Scientist: The target is elongation factor P from Pseudomonadota: MASNVRKGNVIEKDGKLYIVLTAENIHPGKGTPVTQLEMRRISDGTKINERYKTTDSLEKAFIEYQTYTYLYQDGDHYVFMQPETFDQVHVGSDIVGDMAPYLIENMEVRLATYNTAPISLEIPARATFEIVDTEAVIKGQTSSGSFKPAMLSNGVRTMVPTHITTGTRIVVLTEDGSYVERAKD

The starting minibinder is: QPPPPSIDEIIEKVRSLLREIARNAWESARAGSSDSEAAREAFEKAQRQLIAILMILLRRLRRRQ

Predicted structure:
Amino acid sequence: MASNVRKGNVIEKDGKLYIVLTAENIHPGKGTPVTQLEMRRISDGTKINERYKTTDSLEKAFIEYQTYTYLYQDGDHYVFMQPETFDQVHVGSDIVGDMAPYLIENMEVRLATYNTAPISLEIPARATFEIVDTEAVIKGQTSSGSFKPAMLSNGVRTMVPTHITTGTRIVVLTEDGSYVERAKD
Amino acid sequence: QPPPPSIDEIIEKVRSLLREIARNAWESARAGSSDSEAAREAFEKAQRQLIAILMILLRRLRRRQ
Repeated sequence: MASNVRKGNVIEKDGKLYIVLTAENIHPGKGTPVTQLEMRRISDGTKINERYKTTDSLEKAFIEYQTYTYLYQDGDHYVFMQPETFDQVHVGSDIVGDMAPYLIENMEVRLATYNTAPISLEIPARATFEIVDTEAVIKGQTSSGSFKPAMLSNGVRTMVPTHITTGTRIVVLTEDGSYVERAKD
Repeated sequence: QPPPPSIDEIIEKVRSLLREIARNAWESARAGSSDSEAAREAFEKAQRQLIAILMILLRRLRRRQ
């Protein structure tokens, strides 16, 4: 029943999955009680607002979350190993999305599945890459905190402090490639 | 969810990967054909699978210490 839906539940509707952001049951003094849901479509992040009778039937999706190990890219799919069975799972580029350049061999990731099909991927928030190209250090400059363009070993362009040189290993946010710090070691 | 593999099943999977690596390395050594490129890719994929299995097993051993 719709009245049992809570924030964090996942709902299957018209072949798509939605995560519930807010759920409110409204009991007017006259009229039919309703459940108002704010949800986000998992496939593209679109927010929707839906209103249901509290007695309407909604299908809750049973999502499994597990840690997997990244192996390699195979065409337009990315291959991961299930840590208990050592079986391979193939995840499409539509799910991996902008995370693709940050995947590192043997990286542990979290994979959400519905009916054994991958639906979302979560990678570590930080990863380390080598700078393969950036401008030479400008000595005598008084601009502290200045940043300059750099290219990471995974092909991502980012901005780094001016003292960083080609060949330096840096830690970046996997969300957008932004500089965090120089890597230790 | 299938049960975790037994040690004997893991050994057999490792043997299977080693056979595949050896076969594809031999095929890759033959020069200049599309079959050679496919064999090289298969060799690399099998190698990465084997490394991942070993890393998972090593992490398990480390946790038991």

Colleague: Every structure here is computed, and each effect on binding is a judgment from how a prediction rates the interface, not a measurement.

Scientist: What does Arg48→Met/Ile53→Leu/Arg60→Trp do to the binder?

Colleague: All sit in its second helix. Arg48 lies against the target's Tyr72 and forms a salt bridge with its Glu105, Ile53 rests on the target's Met81 and Phe86, and Arg60 hydrogen-bonds to the backbone of the target's Pro83. The variant ranks worse than the start, which we keep. No reliable pose emerges, so I can't tell whether the lost charges or the altered shapes are responsible.

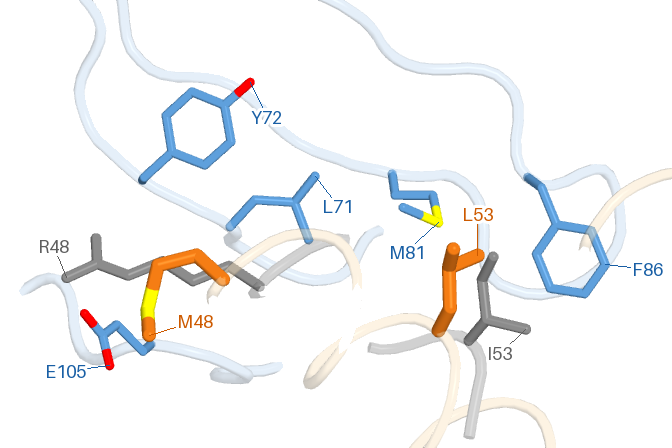
Arg48→Met and Ile53→Leu near the target's Tyr72, Met81, Phe86 and Glu105, with old side chains gray, new ones orange and target residues blue. Here and below, any dashes link polar atoms that lie close in one sampled model; the text counts only contacts that most of the models share.

Scientist: What about Leu17→Arg, in the first helix?

Colleague: Leu17 has no consistent contact with the target. The mutation is predicted to be advantageous and gives the best design so far. Arg17 lies against the target's Phe86 and hydrogen-bonds to its backbone, probably because arginine offers both a longer reach and hydrogen-bond donors at its tip. The binder's Lys13 and Arg48 also gain hydrogen bonds to the target's backbone, at Glu84 and Leu71 respectively.

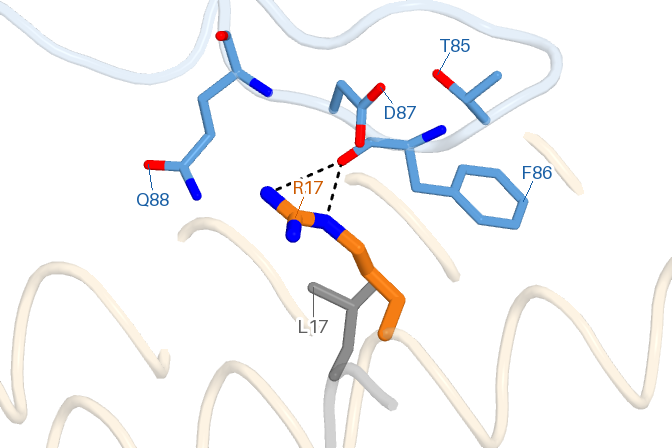
Leu17→Arg beside the target's Thr85, Phe86, Asp87 and Gln88, with the old binder laid onto the new pose.

Scientist: With Arg17 in place, how does Ala29→Leu fare?

Colleague: Ala29, also in the first helix, is out of touch with the target. The change is predicted to be tolerated, with no gain, so it isn't kept. Leucine makes no contact either, and the hydrogen bond from the binder's Arg48 to the target's Leu71 disappears without evident cost.

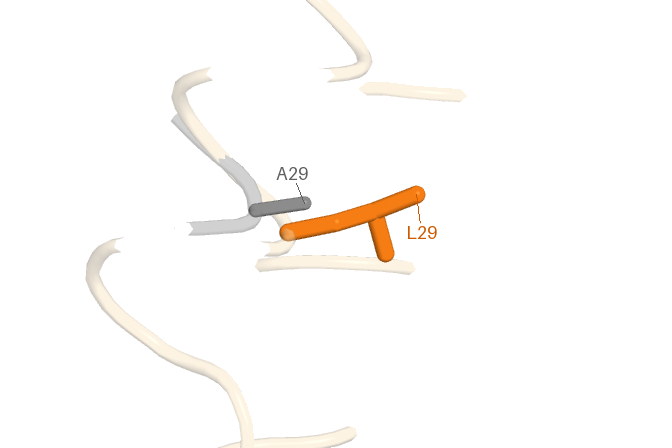
Ala29→Leu, with no target residue near enough to draw.

Scientist: And Ile10→Val/Lys45→Arg/Ile51→Ala/Arg63→Lys?

Colleague: Ile10, in the first helix, grazes the target's Phe86. In the second, Lys45 lies on the target's Tyr72 and pairs with its Asp74, Ile51 brushes its Asn106, and Arg63 pairs with its Glu108. This set is predicted to be very damaging and is dropped. There is no dependable pose to show which mutation matters. The charges are preserved, but lysine and arginine differ in reach and geometry, and the smaller hydrophobic residues may weaken packing.

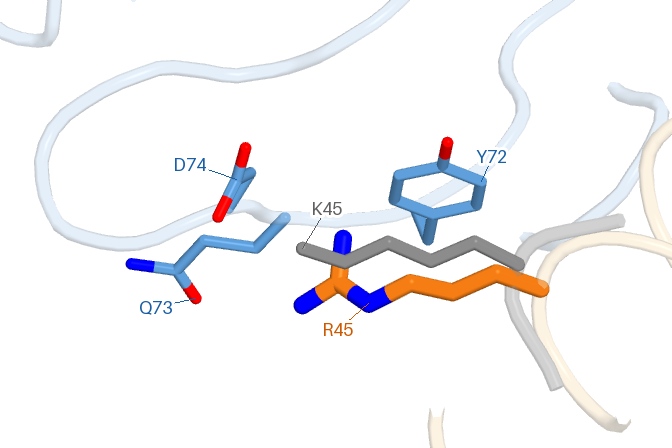
Lys45→Arg beside the target's Tyr72, Gln73 and Asp74.

Scientist: What happens with Pro3→Lys/Ser28→Ala/Ala42→Ile?

Colleague: These lie in the binder's N-terminal loop, first helix and second helix, and none holds a contact with the target. The variant ranks about level with the best design so far and is set aside. The replacements make no contacts either, which likely explains the indifference.

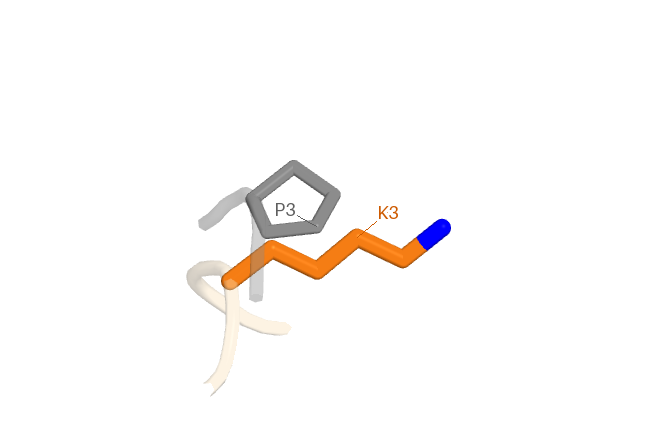
Pro3→Lys, with no target residue within drawing range.

Scientist: How about Pro5→Leu, in that same loop?

Colleague: Pro5 has no stable target contact in the current design. The swap is predicted to be tolerated but no better, so proline stays. Leucine finds no partner, and the binder's Arg48 again loses its hydrogen bond to the target's Leu71, suggesting that this bond contributes little.

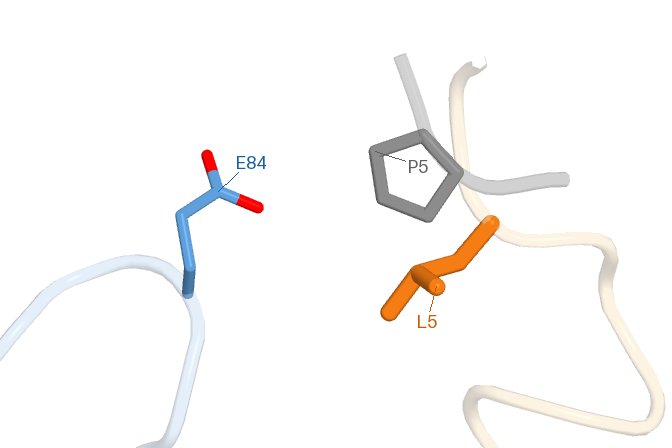
Pro5→Leu near the target's Glu84.

Scientist: Where does Pro2→Val/Ile10→Leu/Glu12→Ala/Arg48→Val land?

Colleague: Pro2 in the loop and Glu12 in the first helix make no steady contact, while Ile10 skims the target's Phe86. Arg48 has that bond to the target's Leu71, plus packing on its Tyr72 and the salt bridge to its Glu105. The variant ranks better, and all four mutations carry forward. Val48 nestles against the target's Leu71, Tyr72 and Glu105, while the other new residues make no lasting contact. A compact nonpolar group may suit that partly hydrophobic patch, though valine isn't tested alone. Evidently the salt bridge is dispensable here.

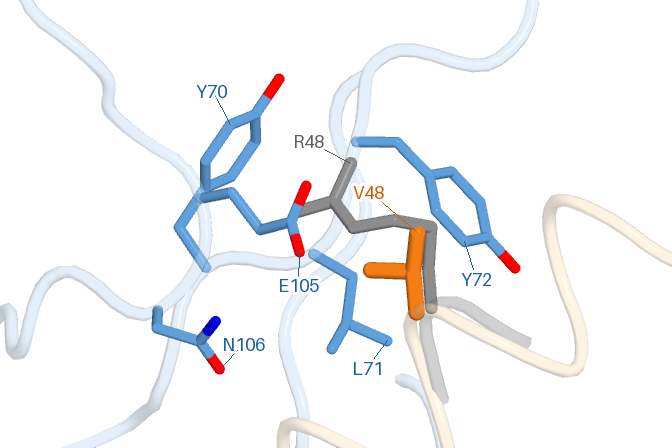
Arg48→Val among the target's Tyr70, Leu71, Tyr72, Glu105 and Asn106.

Scientist: What of its neighbor, with Gln49→Met?

Colleague: The binder's Gln49 hydrogen-bonds to the target's Tyr72 and Gln88 and rests against the latter. The variant ranks far worse, so glutamine remains. The prediction settles on no trustworthy pose. Methionine is similar in size but lacks the amide, so the likely cause is the loss of those hydrogen bonds.

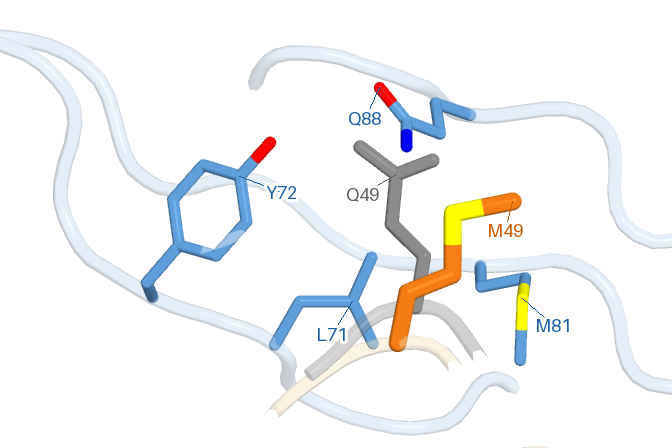
Gln49→Met near the target's Leu71, Tyr72, Met81 and Gln88.

Scientist: And Pro4→Arg?

Colleague: Pro4, in the binder's loop, doesn't engage the target. The mutation is predicted to be neutral and isn't adopted. Arginine forms no steady contact in this pose, so its charge apparently goes unused.

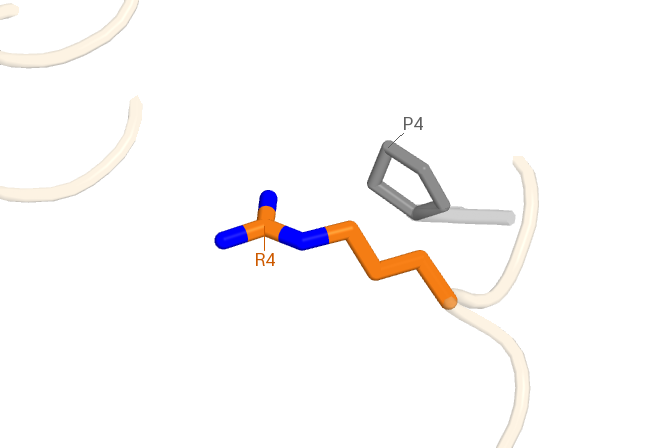
Pro4→Arg, with no target residue close enough to show.

Scientist: What does Gln47→Arg do?

Colleague: Gln47 sits in the second helix without a regular partner on the target. The ranking is essentially unchanged, and we keep glutamine. Arg47 does form a salt bridge with the target's Glu105, and the binder's Leu10 meets the target's Phe86, but Arg17 loses its hydrogen bond to that residue's backbone. These changes may cancel, or the new bridge may simply be worth little.

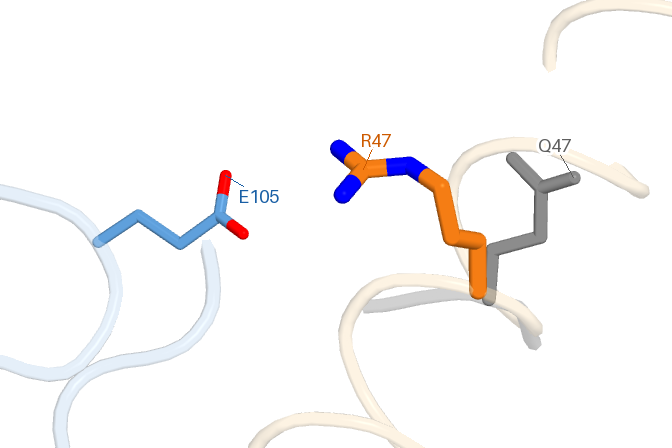
Gln47→Arg beside the target's Glu105.

Scientist: How does Arg17→Phe/Leu57→Phe/Arg59→His compare?

Colleague: By now Arg17 lies along the target's Thr85 and Phe86, bonds to the Phe86 backbone and pairs with the target's Asp87. In the second helix, Leu57 just reaches the same Phe86, while Arg59 bonds to the backbone of the target's Asn106 and pairs with its Glu108. The combination is predicted to be severely damaging and is discarded. No credible pose results. Losing both arginines probably hurts on this acidic surface, although the bulk of Phe57 could contribute.

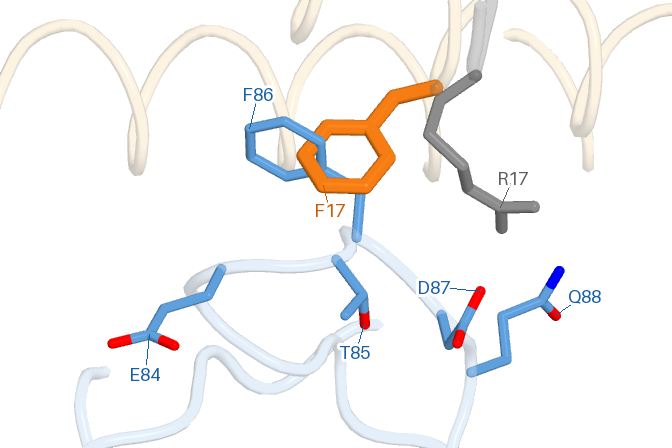
Arg17→Phe near the target's Glu84 through Gln88, with the variant laid onto the earlier design's pose.

Scientist: And Arg17→Val/Leu57→Ser/Arg59→Gln, at the same positions?

Colleague: The starting contacts are the same, with the arginines paired to the target's Asp87 and Glu108 and Leu57 at the edge of its Phe86. This too ranks far worse and is left behind. Again the pose is unresolved. Since smaller replacements also fare badly, the shared loss of the arginines is a plausible cause, but neither is isolated, and position 57 changes both times.

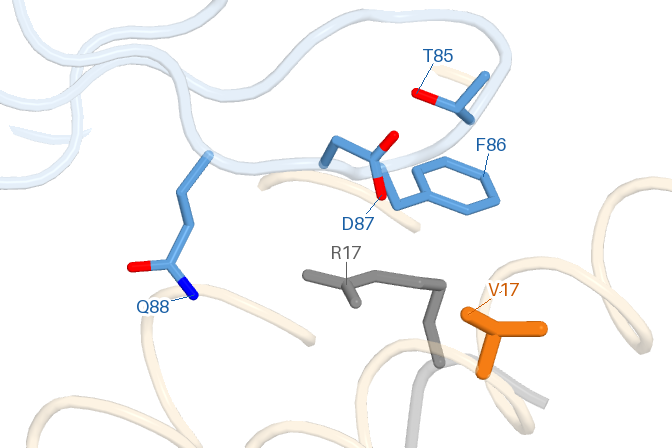
Arg17→Val near the target's Thr85 through Gln88, with the variant placed on the earlier design's pose.

Scientist: What about Arg17→Tyr/Ile53→Glu/Arg63→Lys?

Colleague: Arg17 holds the target's Thr85 to Asp87 stretch, Ile53 covers its Met81 and Phe86, and Arg63 pairs with its Glu108. The predicted damage is large, so the best design so far stands. The binder shifts, Tyr17 and Lys63 make no steady contact, and its Gln49 loses the hydrogen bond to the target's Tyr72. Glu53 still lies on the target's Met81 and Phe86, where a carboxylate is probably costly to bury. Any of these mutations could share the blame.

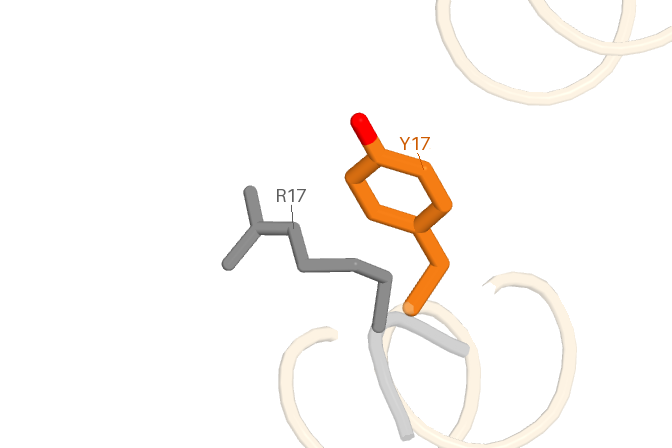
Arg17→Tyr, with the old binder laid onto the new pose and no target residue near enough to draw.

Scientist: How does Val14→Gly/Met55→Val/Leu57→Ile turn out?

Colleague: Val14, in the first helix, rests on the target's Phe86. In the second, Met55 rests on the target's Asn106, and Leu57 has only slight contact with Phe86. The set is predicted to be advantageous and becomes the best design so far. Gly14 hardly meets Phe86, but Ile57 now packs against it, and Val55 keeps the Asn106 contact. The binder's Pro5 and Leu10 reach the target's Glu84, with Leu10 also on Phe86, while Arg60 loses its bond to the target's Pro83. Removing the side chain at 14 may let its neighbors settle around the aromatic ring, though the individual effects can't be separated.

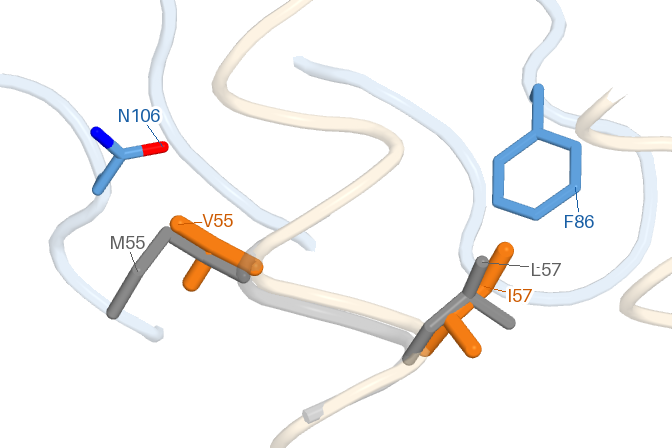
Met55→Val and Leu57→Ile with the target's Phe86 and Asn106.

Scientist: From there, what does Ala52→Gln do?

Colleague: Ala52, in the second helix, lightly touches the target's Thr69, Leu71, Met81 and Asn106. The variant ranks far worse, and alanine stays. Gln52 hydrogen-bonds to that Thr69 and presses against the others, while the binder's Ile56 loses its contact with Thr69. I infer that the space is too tight or too nonpolar for glutamine, despite the added contacts.

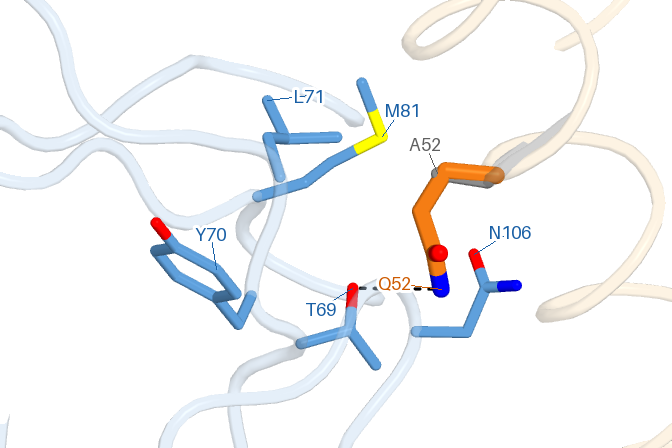
Ala52→Gln among the target's Thr69, Tyr70, Leu71, Met81 and Asn106.

Scientist: And Gln1→Ser/Pro4→Arg?

Colleague: Both are in the binder's loop, where Gln1 has no steady contact and Pro4 now brushes the target's Glu84. This variant ranks better and is kept. Arg4 forms a salt bridge with Glu84, Ser1 stays free, and the binder's Gln49 loses its hydrogen bond to the target's Gln88. Pro4→Arg was neutral earlier, so the intervening mutations may have brought the loop within reach, although a role for Ser1 can't be excluded.

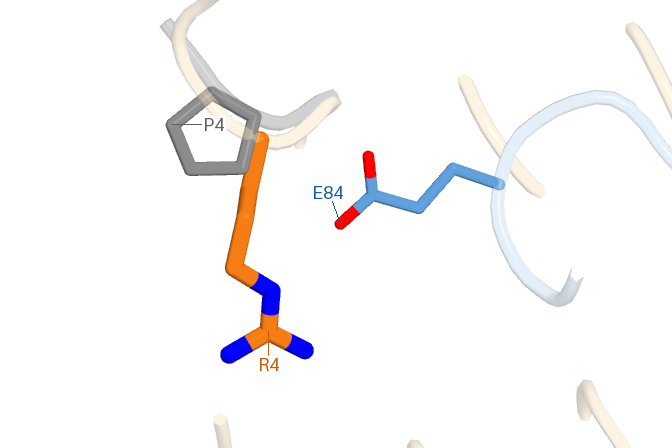
Pro4→Arg beside the target's Glu84.

Scientist: Which design is best overall?

Colleague: That one, which ranks far better than the start and has a confidently predicted interface. It carries Gln1→Ser/Pro2→Val/Pro4→Arg/Ile10→Leu/Glu12→Ala/Val14→Gly/Leu17→Arg/Arg48→Val/Met55→Val/Leu57→Ile.

Its sequence is: SVPRPSIDELIAKGRSRLREIARNAWESARAGSSDSEAAREAFEKAQVQLIAILVIILRRLRRRQ

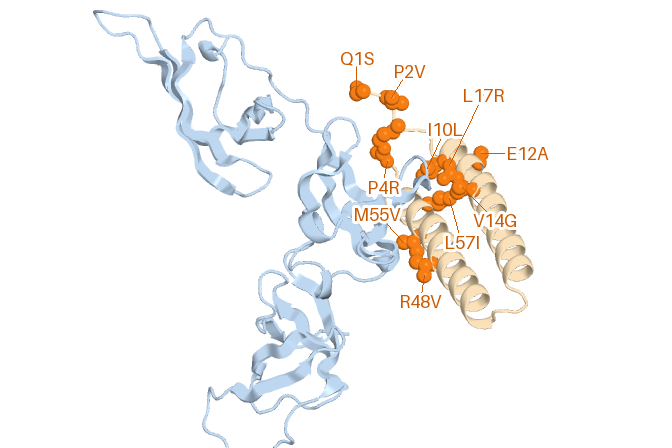
The final complex, with the target pale blue, the binder pale orange and side chains that differ from the start as orange spheres.

Scientist: So what does this target want from a binder?

Colleague: The predictions favor a nonpolar center ringed by positive charge. The binder's Leu10, Ile53, Ile56 and Ile57 gather around the target's Phe86, with Ile53 and Ile56 also covering its Met81, and Val48 lies on its Leu71 and Tyr72. Around them, the binder's Arg4, Arg17 and Lys45 pair with the target's Glu84, Asp87 and Asp74 respectively, while Arg59 and Arg63 meet its Glu108.

Single mutations give the clearest support for arginine at binder position 17, a hydrogen-bonding glutamine at 49 facing the target's Tyr72, and a small residue at 52. The predictions argue against a nonpolar 49 or a large polar 52 and, less directly, against an acidic 53 or replacing the arginines at 59 and 63. Changes away from the interface do little on their own, and an extra salt bridge or hydrogen bond does not guarantee better predicted binding.